Designing a minibinder for a plant O-methyltransferase dimerisation domain

The starting design is a helical minibinder of 72 residues, set against a plant O-methyltransferase dimerisation domain-containing protein from Acacia crassicarpa.

Target: MQKNHEYDVSLHALLLAAAQPYPAILNAAIELNLFKIIGEGSPKGMSPSEIASKLPNPHDSTARRLDRLLFLLASHSVLTCSSSNKVDGDGRTERLYALSPAGKYMFPNEVGASYASISTLYNHPAYMKALGNIKQVILDEEEDLFKKVHGMSIFEYMKRDPTL

Starting design: MTVEEAKEALRDVIMNGDKKKGKALLQDILDGKIDLDAEEVKKDPILRVINLLMVFVEFVVDKKELEEVLNQ

Predicted structure:
Amino acid sequence: MQKNHEYDVSLHALLLAAAQPYPAILNAAIELNLFKIIGEGSPKGMSPSEIASKLPNPHDSTARRLDRLLFLLASHSVLTCSSSNKVDGDGRTERLYALSPAGKYMFPNEVGASYASISTLYNHPAYMKALGNIKQVILDEEEDLFKKVHGMSIFEYMKRDPTL
Amino acid sequence: MTVEEAKEALRDVIMNGDKKKGKALLQDILDGKIDLDAEEVKKDPILRVINLLMVFVEFVVDKKELEEVLNQ
């Protein structure tokens, strides 16, 4: 009784502490343009092998690594995942991935809007370096993470670095 | 191991520090012996942790070095 509540609390804390892969995997999928590739594919979905064939210079491990990445996204409802009646090279039932309603927001719509730019910002090396200093901003009188780490405001940094 | 055995192994690691079950779980993840269902992962926090372990094994570590560590 008390143990089940403690276990649930422990799992909550662990998931919070271990959450870094979620934004990183999402951003990698955006950078690889996977949401657009999948959205232009069959309504039944695309296999990791089919998706890999749309990428530049796929390697022997590309489909397997895509499957791991895509499965995490499907487990968070930005993709859907189903099984085909075919088997992959390892003898397992092949997974097929399609866009969920949320996945449509991960590449530009008719007016060029998407959540791709916020994912780019939150995963940008300059932004992540600044976030590594939240403890120090709390302890110091300086309140601006970007100024402390980079010597300028985020707005000035963005003017100089178009990748932001 | 089965998905239910994997959940119990992770529970034993979290609650009791069972290093032997933790190593067995990681070995089976490394060997691709645990097949998760995406809809069940959405509903179950322990399966979400196992999914994150699978990501770690796939992307972060050298599989050969991990296997050497697990066999010590």
């Amino acid at each position: 009784m008390q143990k089940n509540h403690e276990y649930d609390v422990s799992l909550h804390a662990l998931l919070l502490a271990a959450a870094q892969p979620y934004p990183a995997i999402l951003n990698a999928a955006i950078e690889l343009n996977l949401f657009k590739i999948i959205g232009e594919g069959s309504p039944k979905g695309m296999s990791p092998s089919e998706i890999a064939s749309k990428l530049p210079n796929p390697h022997d491990s590309t489909a397997r690594r895509l499957d791991r990445l895509l499965f995490l996204l499907a487990s968070h409802s930005v993709l859907t995942c189903s099984s085909s009646n075919k088997v992959d090279g390892d003898g397992r039932t092949e997974r097929l991935y399609a866009l969920s309603p949320a996945g449509k927001y991960m590449f530009p719509n008719e007016v060029g809007a998407s959540y791709a730019s916020i994912s780019t910002l939150y995963n940008h090396p300059a932004y992540m370096k600044a976030l590594g200093n939240i403890k120090q901003v709390i302890l110091d009188e300086e309140e601006d993470l970007f100024k402390k780490v980079h010597g300028m405001s985020i707005f000035e940094y963005m003017k100089r670095d178009p990748t932001l | 191991m089965t998905v239910e055995e994997a959940k119990e192994a992770l529970r034993d690691v979290i609650m009791n520090g069972d290093k032997k079950k933790g190593k067995a779980l990681l070995q089976d993840i490394l060997d691709g012996k645990i097949d998760l269902d995406a809809e069940e992962v959405k509903k179950d926090p322990i399966l979400r942790v196992i999914n994150l372990l699978m990501v770690f094994v796939e992307f972060v570590v050298d599989k050969k070095e991990l296997e050497e560590v697990l066999n010590q």

The binder's first helix rests on target Y7, and its third covers target F71. Helix 4 runs from a nonpolar target patch (L14, L15, A18, P21 and Y22) to a cluster of target arginines (R64, R65 and R68). All structures and binding outcomes here are computed predictions, not measurements.

1. D37Y leaves the design about as likely to bind, by the model. Aspartate and tyrosine at this loop position both only graze target F71. Although binder F59 gains contact with target I25, the starting sequence remains the working design.

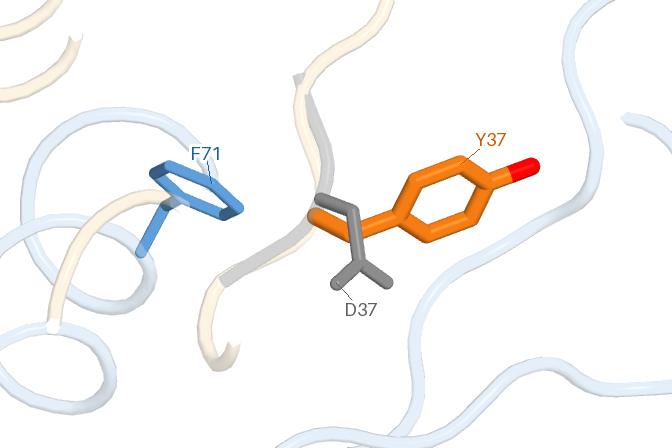
D37Y beside target F71, with the old side chain gray, the new one orange and the target's residues blue. Here and below, any dashes link polar atoms that lie close in one sampled model; the discussion ignores those that don't recur across predictions.

2. G32D/N51D is more likely to bind, by the model, and becomes the working design. In the loop, D32 forms salt bridges with target R68 and R92. In helix 4, D51 keeps the asparagine's contacts with target F71 and S75, while binder R48 gains hydrogen bonds to target H76 and the S75 backbone. Added negative charge may suit this arginine-rich surface, but neither replacement can be credited alone.

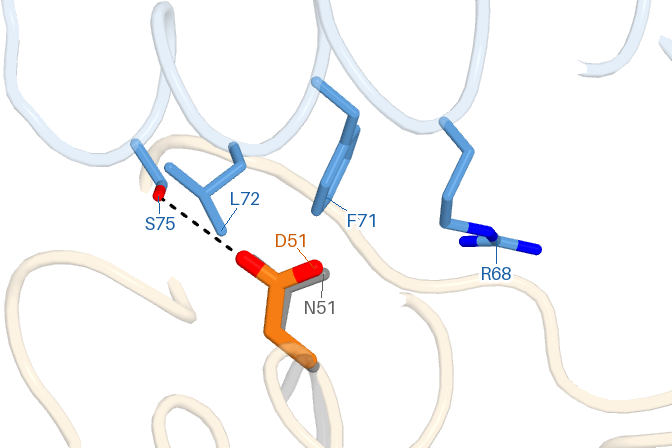
N51D among target R68, F71, L72 and S75.

3. R11K/A38V raises the predicted likelihood of binding and is carried forward. In helix 1, K11 stays against target Y7 but loses the hydrogen bond to target N4. In helix 3, V38 reaches target C81 as well as F71 and A74. Fuller nonpolar packing may outweigh the lost hydrogen bonds, which also include those to target S75 and S77.

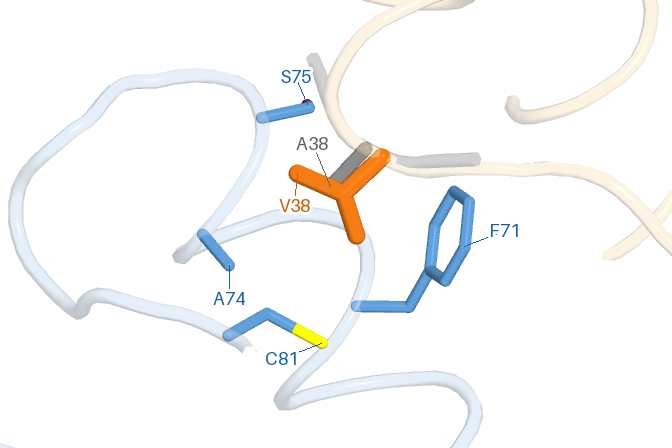
A38V with target F71, A74, S75 and C81.

4. P45L/E58W is far less likely to bind, by the model, and is dropped. Early in helix 4, L45 adds target L15 to the proline's contact with L11. Farther along, W58 lies against target R64 but forfeits the glutamate's salt bridges to R64 and R65, a plausible cost.

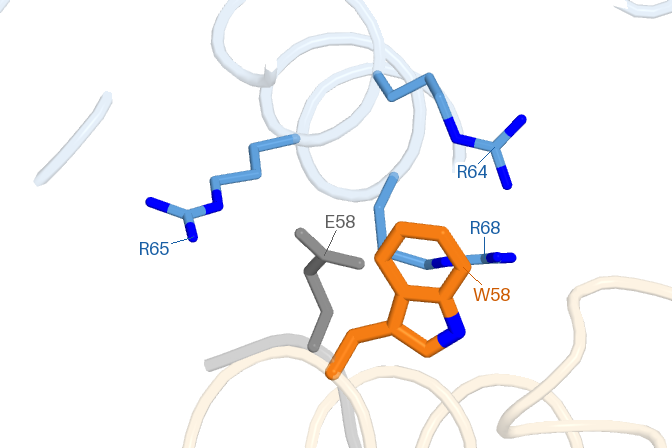
E58W facing target R64, R65 and R68.

5. K21L/D32G makes predicted binding much less likely and is set aside. Position 21, in helix 2, has no lasting target contact with either residue. G32 keeps the backbone hydrogen bond to target R92 but loses the salt bridge. Glycine may loosen the loop, or leucine may disturb the binder's fold; the pair cannot separate these effects.

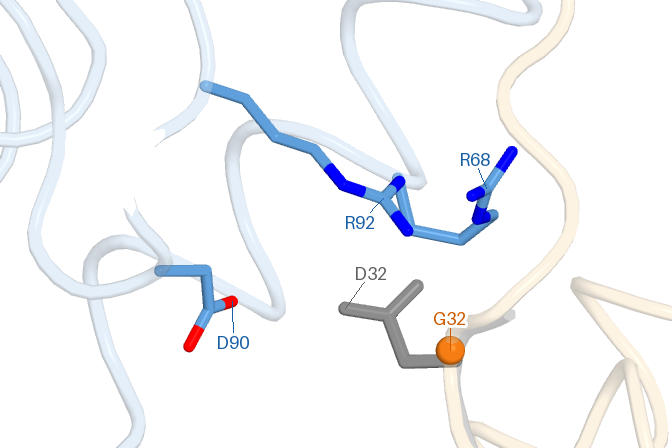
D32G near target R68, D90 and R92.

6. With D51N/E58D, the model finds binding far less likely, so the working design stands. N51 still touches target F71, but binder R48 loses its hydrogen bonds to target S75 and H76. The shorter D58 pairs with target R64 and R68, giving up R65. The acid's reach may matter, as may the lost charge at 51.

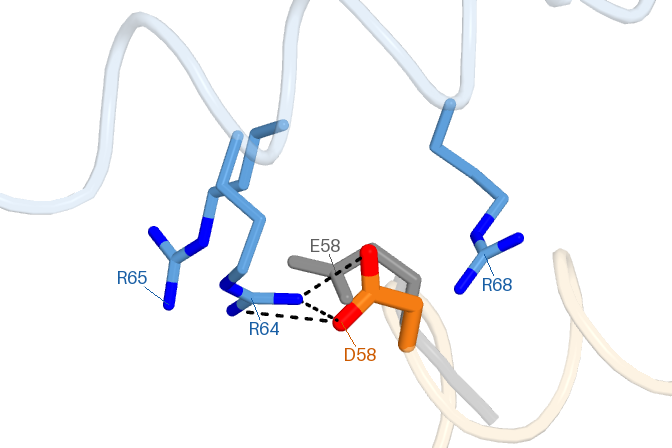
E58D with target R64, R65 and R68.

7. I14L/F59V is less likely to bind, by the model, and is not kept. The new leucine in helix 1 trades target Y7 for L11. In helix 4, V59 retains target R65 but loses I25 and R68, suggesting that valine cannot span the surface the aromatic ring covers.

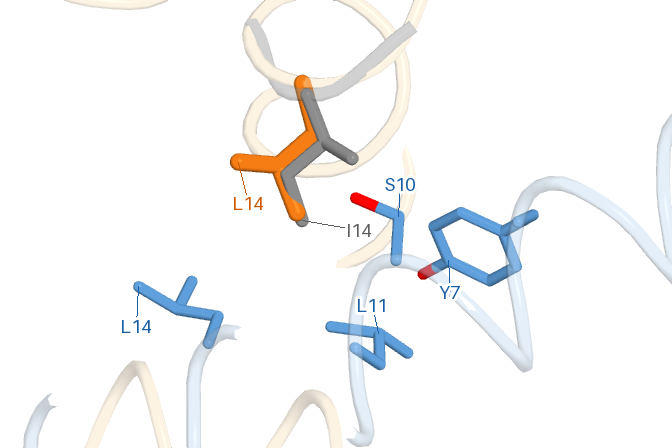
Binder I14L beside target Y7, S10, L11 and L14.

8. D32L leaves the predicted chance of binding about level and is not adopted. Leucine keeps the backbone hydrogen bond to target R92, loses the salt bridge and leans on target R64. It also removes a like charge near target D90, which may help balance the trade. An acid appears dispensable here.

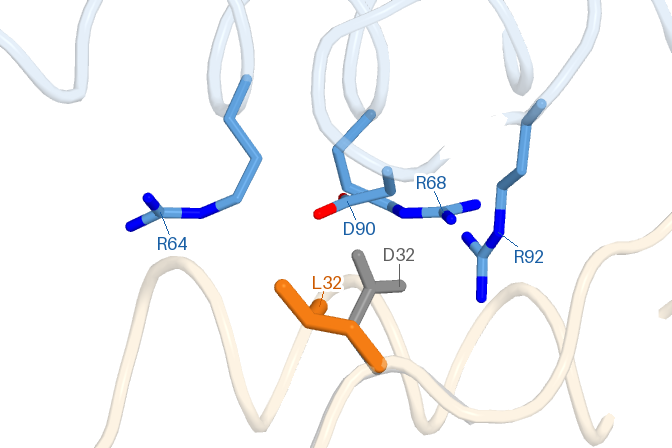
D32L among target R64, R68, D90 and R92.

9. D37I/V49L is about as likely to bind as the working design, by the model, and does not displace it. I37 hardly meets target F71. In helix 4, L49 adds target L11 to L14 and L15, but contacts with target Y7 and I25 are lost elsewhere, perhaps cancelling the gain.

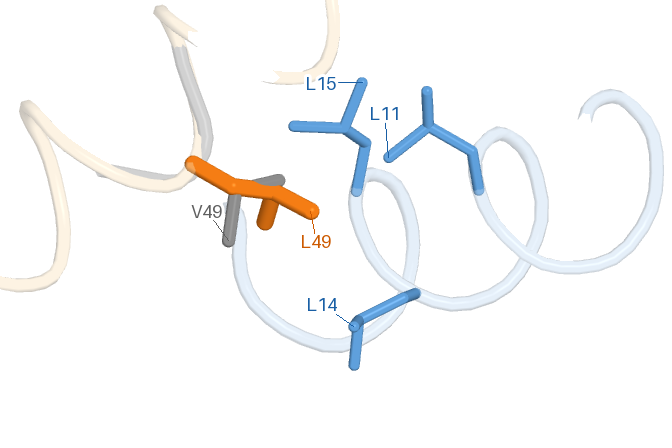
V49L against target L11, L14 and L15.

10. I14H/D37F makes little difference to predicted binding, and the working design stays. H14 keeps target Y7 and exchanges packing on target L14 for a hydrogen bond to S10, apparently an even trade. F37, like its predecessors, only brushes target F71.

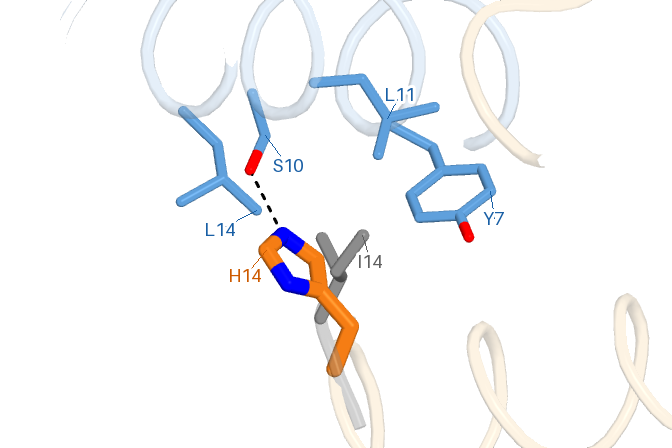
Binder I14H with target Y7, S10, L11 and L14.

11. The V38L/R48K candidate is less likely to bind, by the model, and is discarded. L38 contacts target S75 in place of C81, while binder V41 loses its hold on that serine. K48 lacks the hydrogen bonds to target S75 and H76, probably because lysine cannot reproduce arginine's broad array of donors. Either replacement could be responsible.

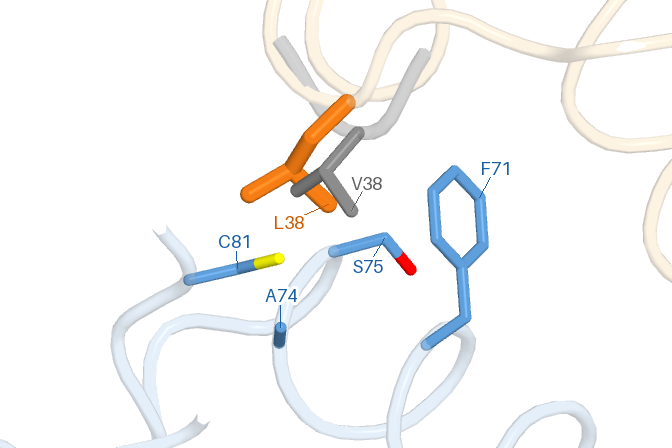
V38L beside target F71, A74, S75 and C81.

12. D32E/L52S sharply lowers the modelled likelihood of binding and is rejected. E32 leaves target R92 to rest on R64. In helix 4, S52 scarcely reaches target A18, where leucine covers A18, P21 and Y22. Uncovering this nonpolar patch is a likely cost, though the loop change may contribute.

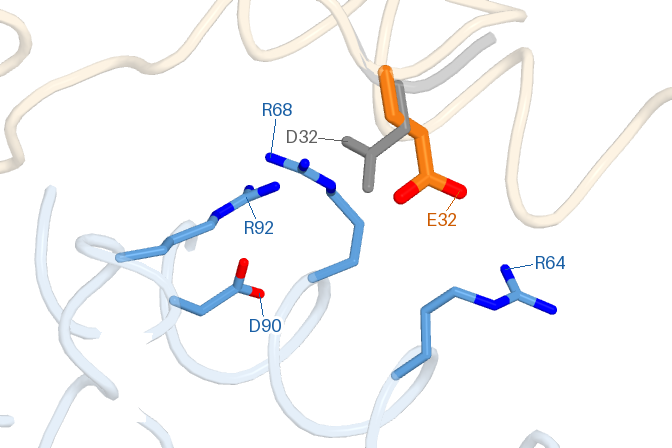
D32E near target R64, R68, D90 and R92.

13. K33R is about equally likely to bind, by the model, and is not retained. Both positive side chains at this loop position make only glancing contact with target R92.

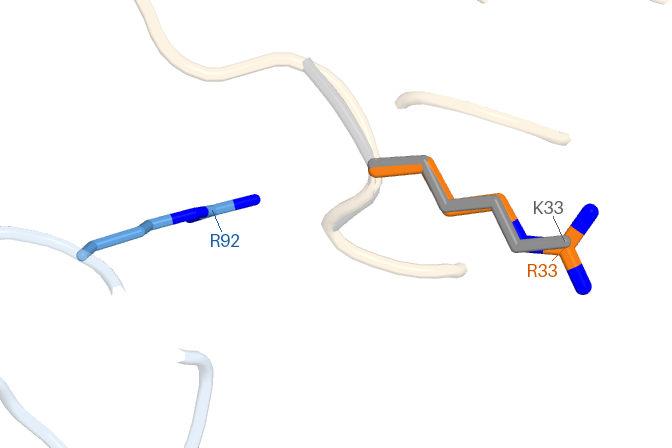
K33R beside target R92.

14. E58R makes the design less likely to bind, by the model, so glutamate stays. Arginine still lies against target R68, but the salt bridges to R64 and R65 give way to a like charge near R64. This single replacement supports a preference for an acid at 58.

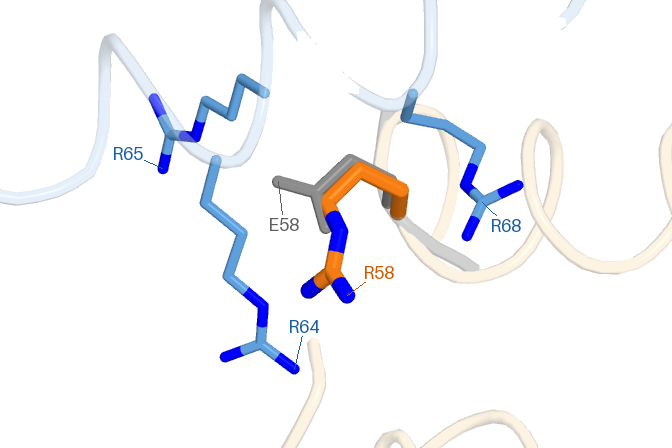
E58R facing target R64, R65 and R68.

15. For D37W/I46W, binding is predicted to be less likely, and neither replacement is kept. W37 skims target F71 and S83, while W46 in helix 4 adds target L11 to Y7. Elsewhere, binder I14 loses target Y7, and binder D35 loses its salt bridge to target R95. The bulky rings may unsettle their neighbours.

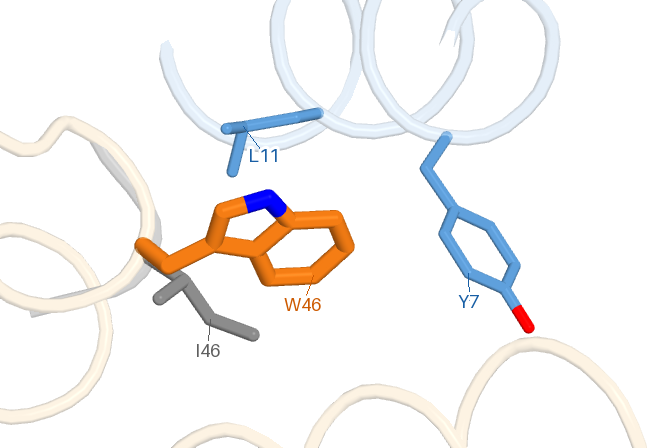
I46W with target Y7 and L11.

16. P45E is less likely to bind, by the model, and is left behind. Glutamate touches target L15 as well as L11, while binder I14 and F59 lose target Y7 and I25, respectively. A charge may fit poorly among leucines, or proline may help shape the start of helix 4.

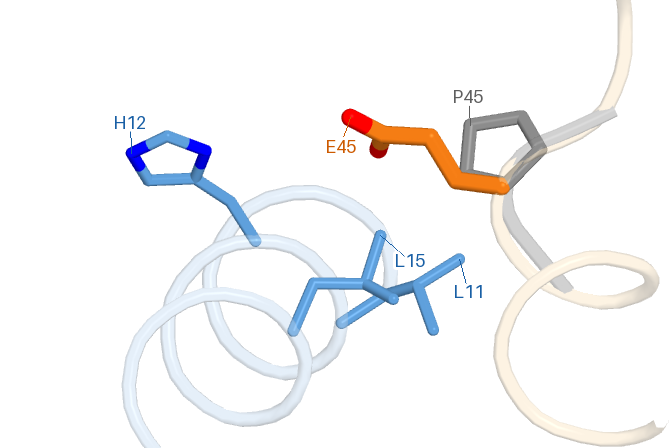
P45E near target L11, H12 and L15.

17. I46S is more likely to bind, by the model, and becomes the working design. Serine gives up the isoleucine's packing on target Y7, and binder I14 loses target L14. Meanwhile, binder K11 gains a hydrogen bond to target N4, and binder R48 meets target L15. A smaller residue may let the helices settle, though the contacts do not clearly explain the gain.

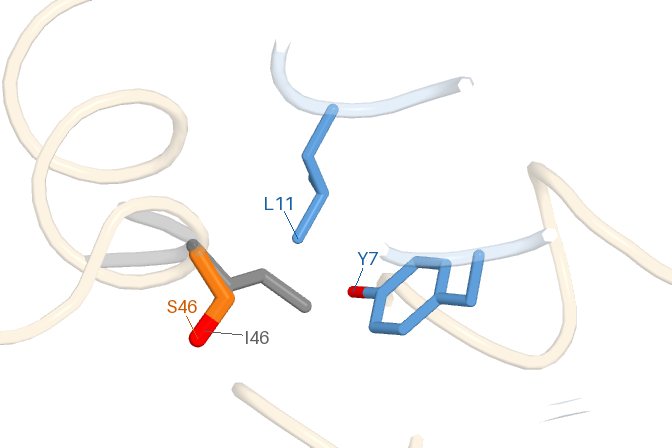
I46S beside target Y7 and L11.

The best design overall carries R11K/G32D/A38V/I46S/N51D. By the model, it is far more likely to bind than the start, and its interface is predicted with confidence.

Final design: MTVEEAKEALKDVIMNGDKKKGKALLQDILDDKIDLDVEEVKKDPSLRVIDLLMVFVEFVVDKKELEEVLNQ

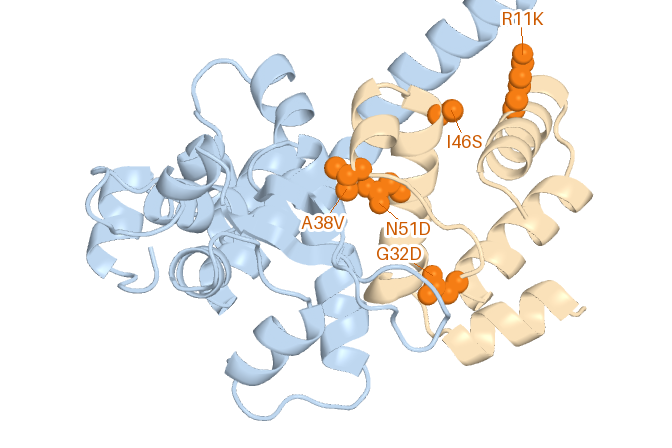
The final complex, with the target pale blue, the binder pale orange and side chains that differ from the start as orange spheres.

The predictions favor a binder that covers the target's nonpolar patches and brings acids to its arginines. Binder L36, V38 and V41 surround target F71, binder V49 and L52 cover the target helix from L14 to Y22, and the ring of binder F59 reaches target I25. Binder K11, I14 and M15 rest on target Y7. Among the binder's acids, glutamate at 58 has the clearest support, while D35 and D51 pair with target R95 and R68, respectively. Arginine at binder position 48 supplies hydrogen bonds to target S75 and H76.

Elsewhere on the binder, the predictions favor a small serine at 46, accept aspartate or leucine at 32, and show little preference at 33 or 37. They disfavor a positive charge at 58 and glutamate in place of P45. Less certainly, since the evidence comes from paired replacements, they also disfavor shrinking L52, E58 or F59, glycine or glutamate at 32, lysine at 48, and extra bulk at 38, 46 or 58.